The starting design is a 72-residue minibinder with four strands and a helix, modelled against a CPCC family cysteine-rich protein from Psychrobacter.

Target: MIKKVLRNDVITTICQYRMKLISQRDLIDTLDCETKDTASALFDTIKQELEGCTNGFLSEFYQTLTGEVVEVVGDTQKLFTCPCCGFNTLFEIYNIQQGTGYDICRYCQWEDDGTSDLDKISSVNGGSINSYRAKIIENKNFFYRNKWVI

Starting binder: NEEEEREVGITIAMTVKIRDGKVVYARQIDVVRRKNGYYAIITEKRRGKIIKQETYKLSKEDYEEALEYVRQ

Predicted complex (target, then binder):
């Protein structure tokens, strides 16, 4: 019988594990942060990298950490679709009126600047959506397809 | 099916720099098992964007040692 673990508990476990990996020396370039602010910023960053991950990915990660096979249960965070690769990896929609956008897709590295034309060269990306899609095909071993919702 | 093979990379080391309450640089080492062997992937990010990524082949023994380290 496979144990069921809540998504939020799995994410917390992974975050706590990753906090353990980071040595104090590696935090030394923080100029304006107190120690508590540094730990909070780090925890939030680690958590954000897991938000939107599939329950299947979290289960495999948890099993790697603990040796325990679990079924992860709970709703996946709703992230917005990357206009380049189609995976749900963006925390916000491009919207000039709200001053939002420019989030970087964690699957394909496209920075969402509002571009939708596949061949238009985006200055912030240094290329077009089609050029980024070609990089995905050429470098498929560097892209974790099972990590994100599509 | 090969694009969808198990690609779970497990982080075994992570270095960050934080400024003004934000992570501005990160370097992490992940180990992953693929159908054709074991690998370490070293990723550097600046402000959320990958600026460098390197892949190194590992022996099975090195991969298993990394996993044992993770499970402590």

The binder's first strand and preceding loop lie across a largely hydrophobic, helical face of the target that includes Leu21, Ile22, Leu42, Phe61 and Leu65. Its other strands reach the target's Glu49, Gln109 and Asn141, while the end of its helix meets Tyr17 and Thr64. Every structure and outcome here is computed, and none has been confirmed by experiment.

## Mutant 1

Following A13V, D30Y and R71H, the binder is predicted to bind less tightly than the incumbent, the best design so far. No reliable pose emerges. The binder's Ala13 only grazes target Leu21 and its Asp30 has no steady partner, but its Arg71 hydrogen-bonds to the backbone of target Thr64, which a shorter histidine may not reach.

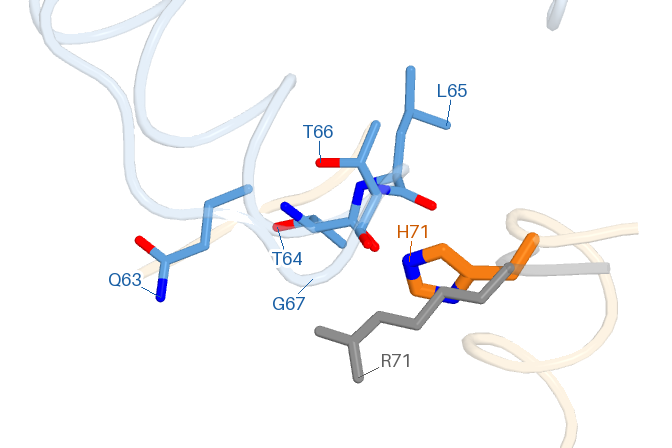
R71H laid onto the incumbent's pose near target Gln63 to Gly67, with the old side chain gray, the new one orange and target residues blue. The close-ups each come from a single predicted structure, whose polar contacts are dashed; only those that persist from model to model count as bonds in the text.

## Mutant 2

R19N with K49I is likely a setback for predicted binding, and the mutant's placement is uncertain. In the incumbent, Arg19 brushes target Asp29 and Lys49 rests on target Ile104. Both edits remove positive charge near acidic parts of the target, a possible cost.

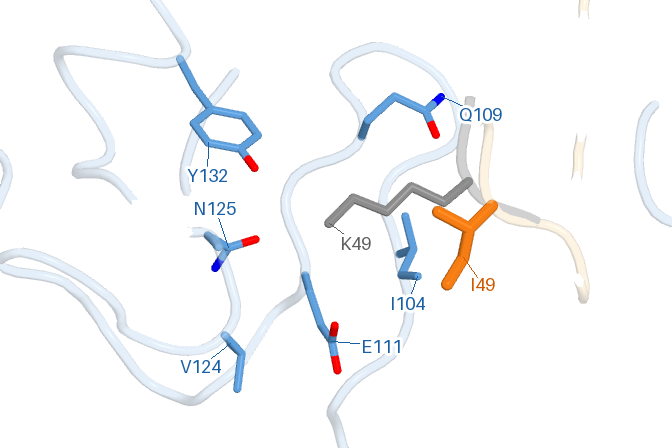
K49I near target Ile104, Gln109 and Glu111.

## Mutant 3

The combination of T11D, L67H and V70L appears detrimental to modelled binding, yielding no convincing complex. The binder's Thr11 hydrogen-bonds to target Arg18 and, through its backbone, to Tyr17, and also touches Leu21. Aspartate might pair with the arginine but would put a charge beside hydrophobic residues. Changes at the binder's Val70, against target Tyr17, and at its unpartnered Leu67 may also contribute.

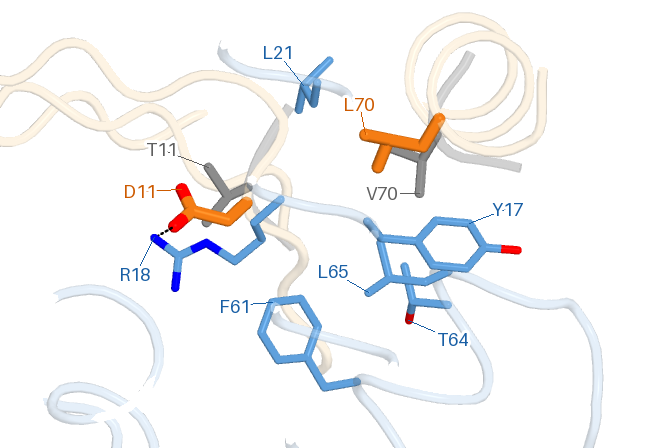
T11D and V70L among target Tyr17, Arg18, Leu21 and Leu65.

## Mutant 4

In this binder, E7V with V70K reduces predicted binding and leaves the pose unresolved. The incumbent's Glu7 lies against target Tyr144, and its Val70 against Tyr17. Lysine brings charge to a nonpolar contact, though losing the glutamate could matter as much.

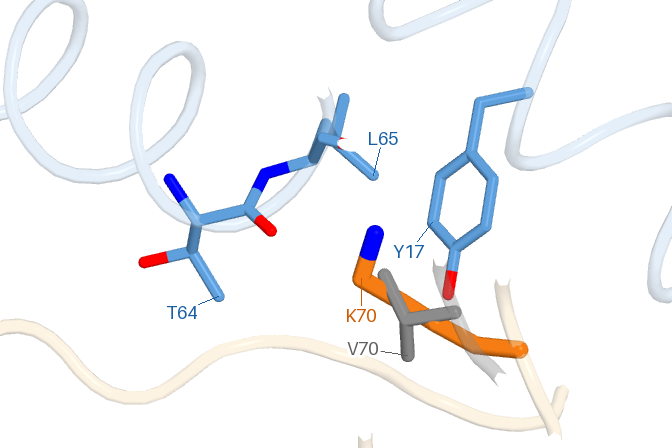
V70K laid onto the incumbent's pose beside target Tyr17, Thr64 and Leu65.

## Mutant 5

Following T15S, I50E and Q53L, the binder is expected to bind less tightly, and it finds no dependable position. The replaced residues touch target Asp26, Gln109 and Phe142, respectively. The binder's Ile50 also makes a backbone hydrogen bond to Gln109, which its strand-favoring, branched side chain may support better than glutamate does.

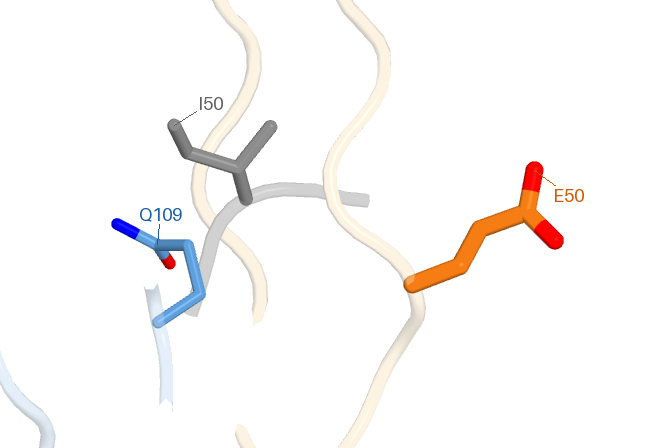
I50E laid onto the incumbent's pose at target Gln109.

## Mutant 6

I18N with Q53K is likely a step back in predicted affinity. The binder's Ile18 nestles against target Thr38, Ala41 and Leu42, where asparagine's amide would probably shed water with little in return. Lys53 also alters a contact with target Phe142, and without a trustworthy pose the cause stays open.

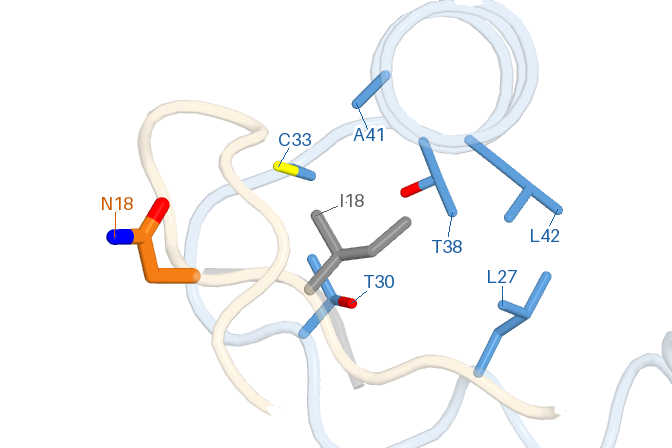
I18N laid onto the incumbent's pose by target Thr38, Ala41 and Leu42.

## Mutant 7

Together, M14I, T15R and R71I appear unfavorable for computed binding, with no settled placement. The incumbent's Met14 touches target Ile22, and its Thr15 touches Asp26. Arginine might complement that aspartate, but the set gives up methionine's flexible reach and Arg71's hydrogen-bonding side chain.

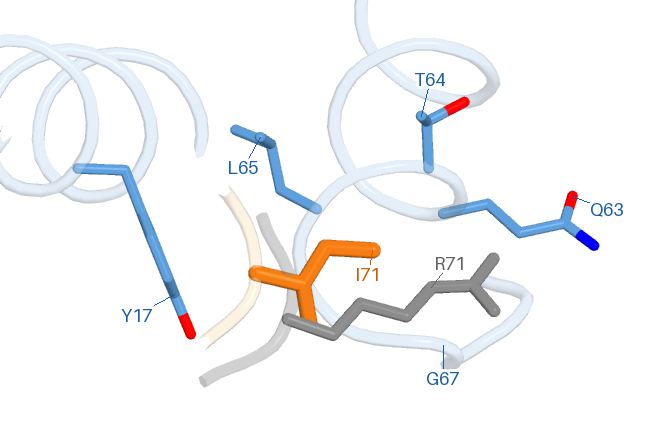
R71I near target Tyr17, Gln63, Thr64 and Leu65.

## Mutant 8

In this binder, T11P with Q28E greatly boosts predicted binding, and the mutant becomes the incumbent. Pro11 gives up threonine's hydrogen bonds and fits against target Arg18, Phe61 and Leu65. Its rigid, nonpolar ring plausibly suits this pocket, whereas the binder's residue 28 has no steady partner before or after.

Elsewhere, the binder's Val23 gains target Leu42, and its Arg71 bonds to the backbone of Gln63. Its Ile10 and Val70 lose Leu65 and Tyr17, respectively.

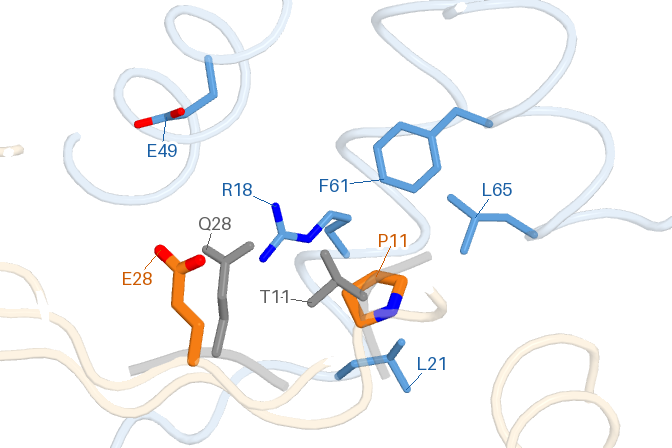
T11P and Q28E with target Arg18, Glu49, Phe61 and Leu65.

## Mutant 9

Following M14S and V16I, the binder is predicted to hold the target less tightly. Ser14 still touches target Ile22 but loses methionine's backbone hydrogen bond with Ser23. Ile16 keeps target Leu42 and adds Ile22 and a backbone bond to Thr30. However, the pose shifts and the binder's Pro11 leaves Leu65, perhaps because serine fills too little space.

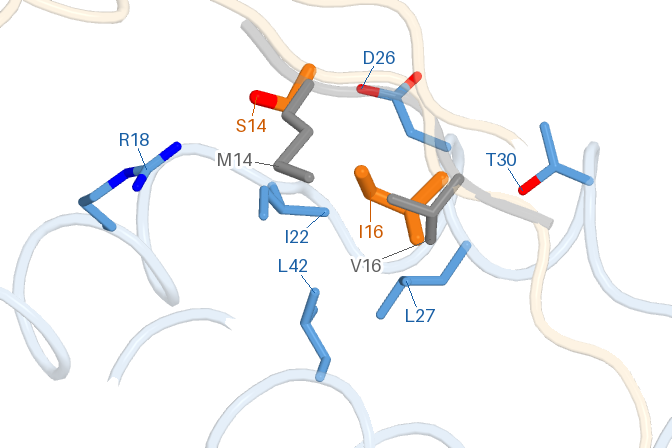
M14S and V16I near target Ile22, Thr30 and Leu42.

## Mutant 10

R6S with R71H is likely a loss for modelled binding. Ser6 trades contact with target Tyr144 for a hydrogen bond to Glu60. The binder's Arg71 had bonded to the backbone of target Gln63 and Thr64 and lain against Thr66 and Gly67, whereas His71 only skims the surface. The binder's Tyr69 and Val70 lose contacts too, suggesting that arginine anchors this end of the helix.

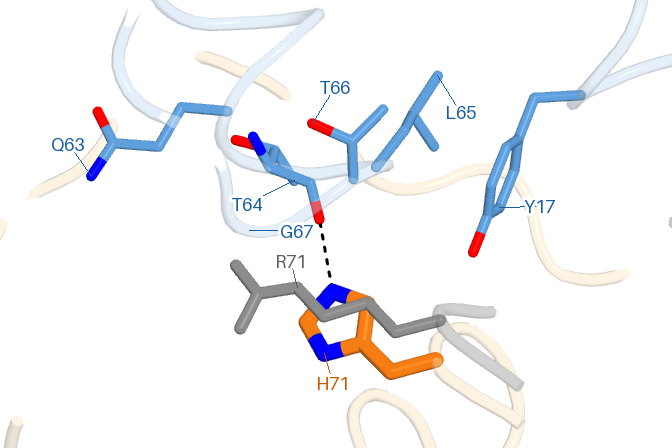
R71H beside target Gln63, Thr64, Thr66 and Gly67.

## Mutant 11

The pair V16P and K57P appears beneficial to predicted binding, and both edits are carried forward. Pro16 retains valine's contact with target Leu42 and adds Ile22, while position 57 makes no lasting contact. The binder's Arg34 gains a bond to the backbone of target Asn141, its Thr55 reaches Phe142, and its Asp20 no longer crowds target Asp32.

Ile16 also reached Ile22, in a mutant that fared worse, so proline's backbone restraint or the retention of Met14 may be the difference.

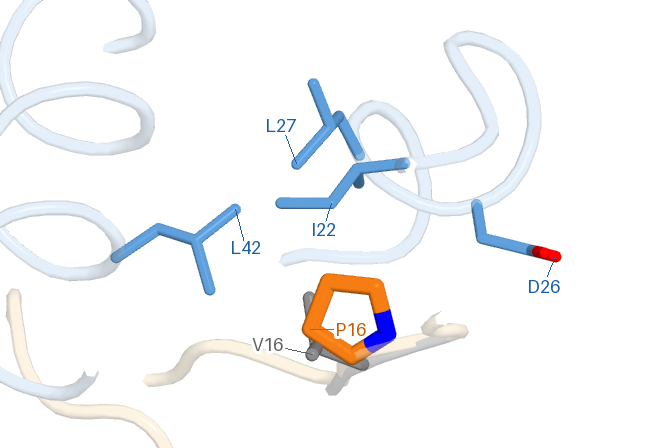
V16P against target Ile22 and Leu42.

## Mutant 12

In this binder, M14Q with I50T sharply reduces predicted binding. Gln14 keeps target Ile22 and bonds to Arg18, but loses Leu42. Thr50 keeps the backbone bond to target Gln109 and exchanges packing for a further hydrogen bond. The salt bridge from binder Lys45 to target Glu49 also disappears. The new polar contacts seem a poor trade for nonpolar packing.

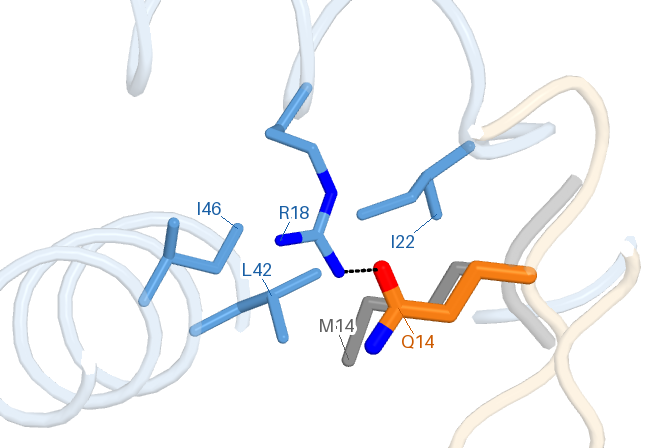
M14Q among target Arg18, Ile22, Leu42 and Ile46.

## Mutant 13

Following A13I and L67K, the binder is expected to bind far less tightly. Ile13, like alanine, hardly meets target Leu21, and Lys67 abandons leucine's contact with target Thr64. The pose moves, parting binder Met14 from Ile22 and breaking the salt bridge between binder Lys49 and target Glu111. Either edit might disturb how the binder's own fold presents its surface.

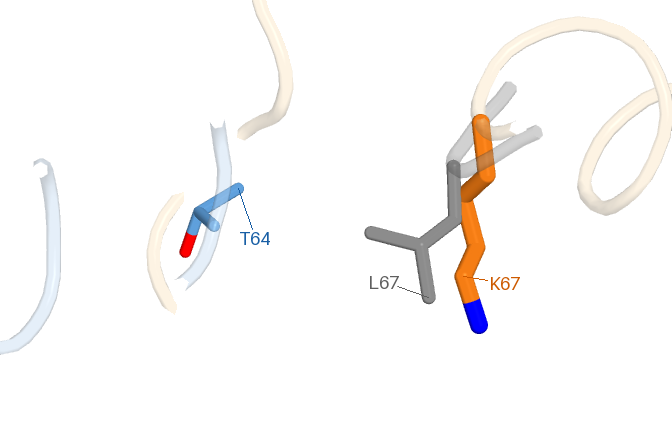
L67K near target Thr64.

## Mutant 14

R34Q with K45E is likely a setback in the model. Gln34 preserves the bond to the backbone of target Asn141 but loses Phe142. Glu45 turns a salt bridge with target Glu49 into a meeting of like charges. That repulsion is a plausible cost, even though the binder's Glu28 no longer sits close to the same glutamate.

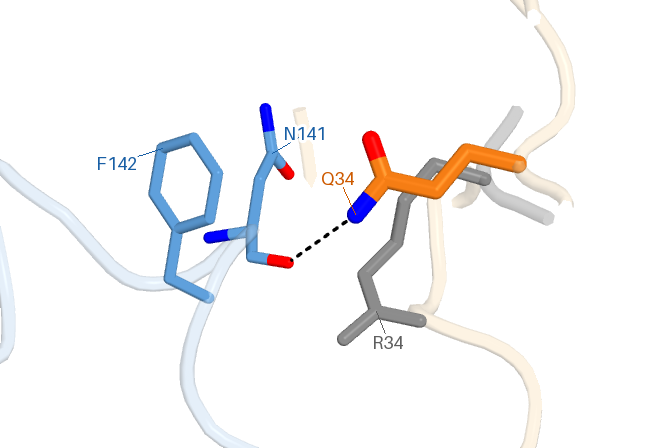
R34Q beside target Asn141 and Phe142.

## Mutant 15

P11S with R34K appears highly detrimental to predicted binding, and no credible pose remains. Serine removes the ring that lay against target Arg18, Leu21, Phe61 and Leu65. Lysine keeps the charge at position 34 but lacks the flat guanidinium of the arginine that met target Asn141 and Phe142. Either loss could contribute.

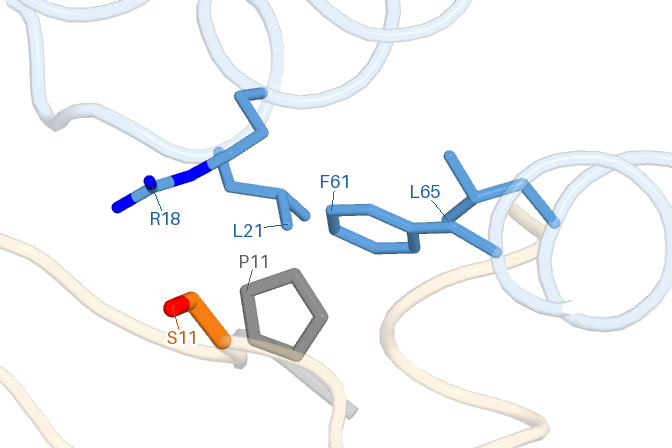
P11S near target Arg18, Leu21, Phe61 and Leu65.

## Mutant 16

In this binder, I10L with R19Y lowers predicted affinity. Leu10 touches target Thr64 just as isoleucine does, and position 19 has no steady partner in either form. The contacts do not explain the decline.

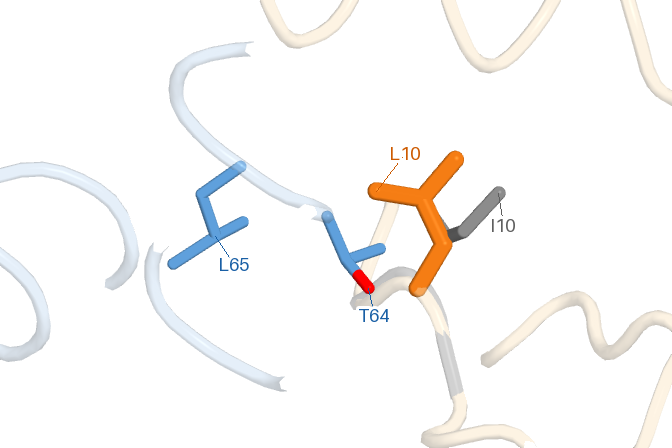
I10L next to target Thr64 and Leu65.

## Mutant 17

Following I18V, G21A and V32F, the binder is predicted to bind more tightly, and this mutant takes over as the incumbent. Val18 preserves the contacts with target Thr38 and Leu42, and Ala21, like glycine, only brushes target Ala41. Phe32 reaches target Tyr144, where valine had no partner, and the binder's Glu7 gains backbone bonds from target Arg145 and Asn146. The aromatic contact may help secure this target loop, although no mutant tests it alone.

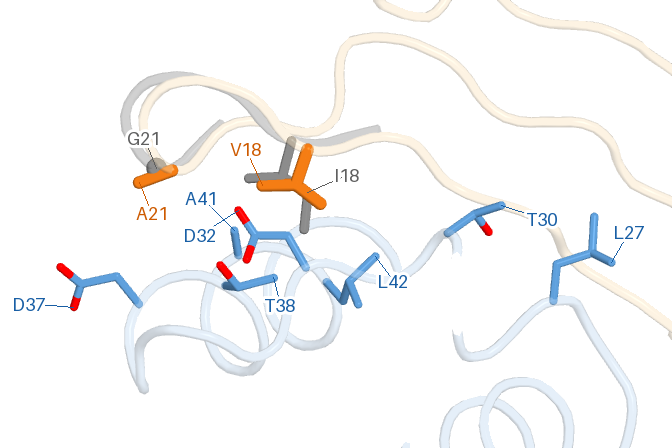
I18V and G21A near target Thr38, Ala41 and Leu42.

## Mutant 18

I41A with R71Y is likely a major setback for predicted binding, and the complex cannot be placed with confidence. Alanine shortens the side chain that rested on target Phe142. Tyrosine probably cannot reproduce arginine's hold on the target backbone at Gln63 and Thr64. The incumbent stands.

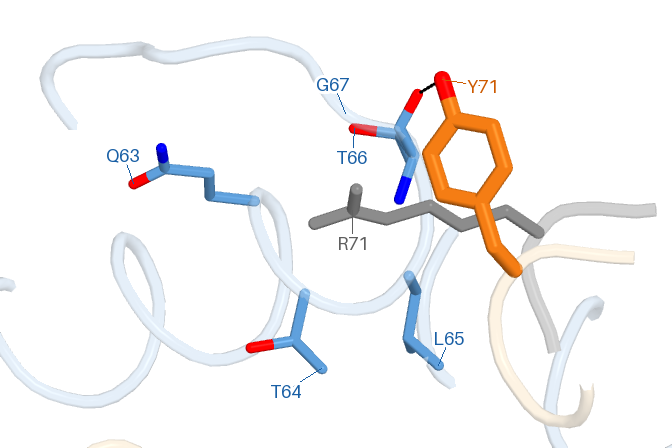
R71Y beside target Gln63 to Gly67.

## The resulting design

The best design is mutant 17, carrying T11P, V16P, I18V, G21A, Q28E, V32F and K57P. Its interface is modelled with confidence, and it is predicted to bind far better than the start.

Final binder: NEEEEREVGIPIAMTPKVRDAKVVYAREIDVFRRKNGYYAIITEKRRGKIIKQETYPLSKEDYEEALEYVRQ

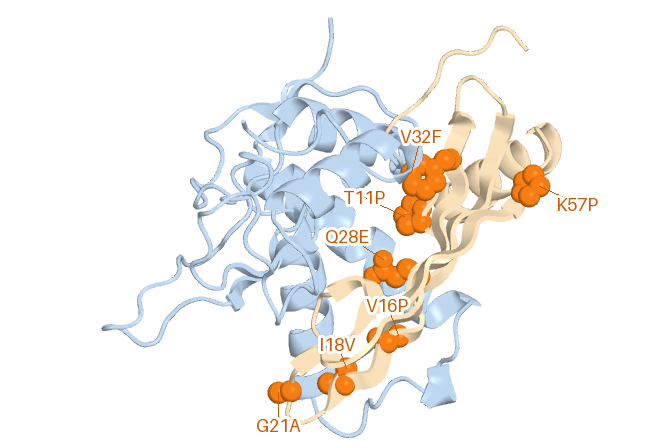
The whole final complex, with the target pale blue, the binder pale orange and side chains that differ from the start as orange spheres.

## What the target asks of a binder

The predictions favor nonpolar side chains along the binder's first strand: Pro11 against target Phe61 and Leu65, Met14 against Ile22 and Ile46, Pro16 against Ile22 and Leu42, and a small branched residue at 18 against Thr38 and Leu42. The binder's Val8 and Val23 extend this surface. Around it, they favor an aromatic at binder position 32 for target Tyr144, and nonpolar bulk at 41 and 50 for Phe142 and Gln109.

The favored polar contacts lie at the edges. The binder's Arg71 and Arg34 bond to the target backbone at Gln63, Thr64 and Asn141, its Glu7 engages the loop from Tyr144 to Asn146, and its Lys45 pairs with target Glu49.

The predictions argue against polar residues at binder positions 11, 14, 18 and 50, reversing the charge at 45, and replacing Arg34 or Arg71. Because every mutant combines edits, these preferences are inferences, firmest where several mutants agree, as at positions 11, 14 and 71.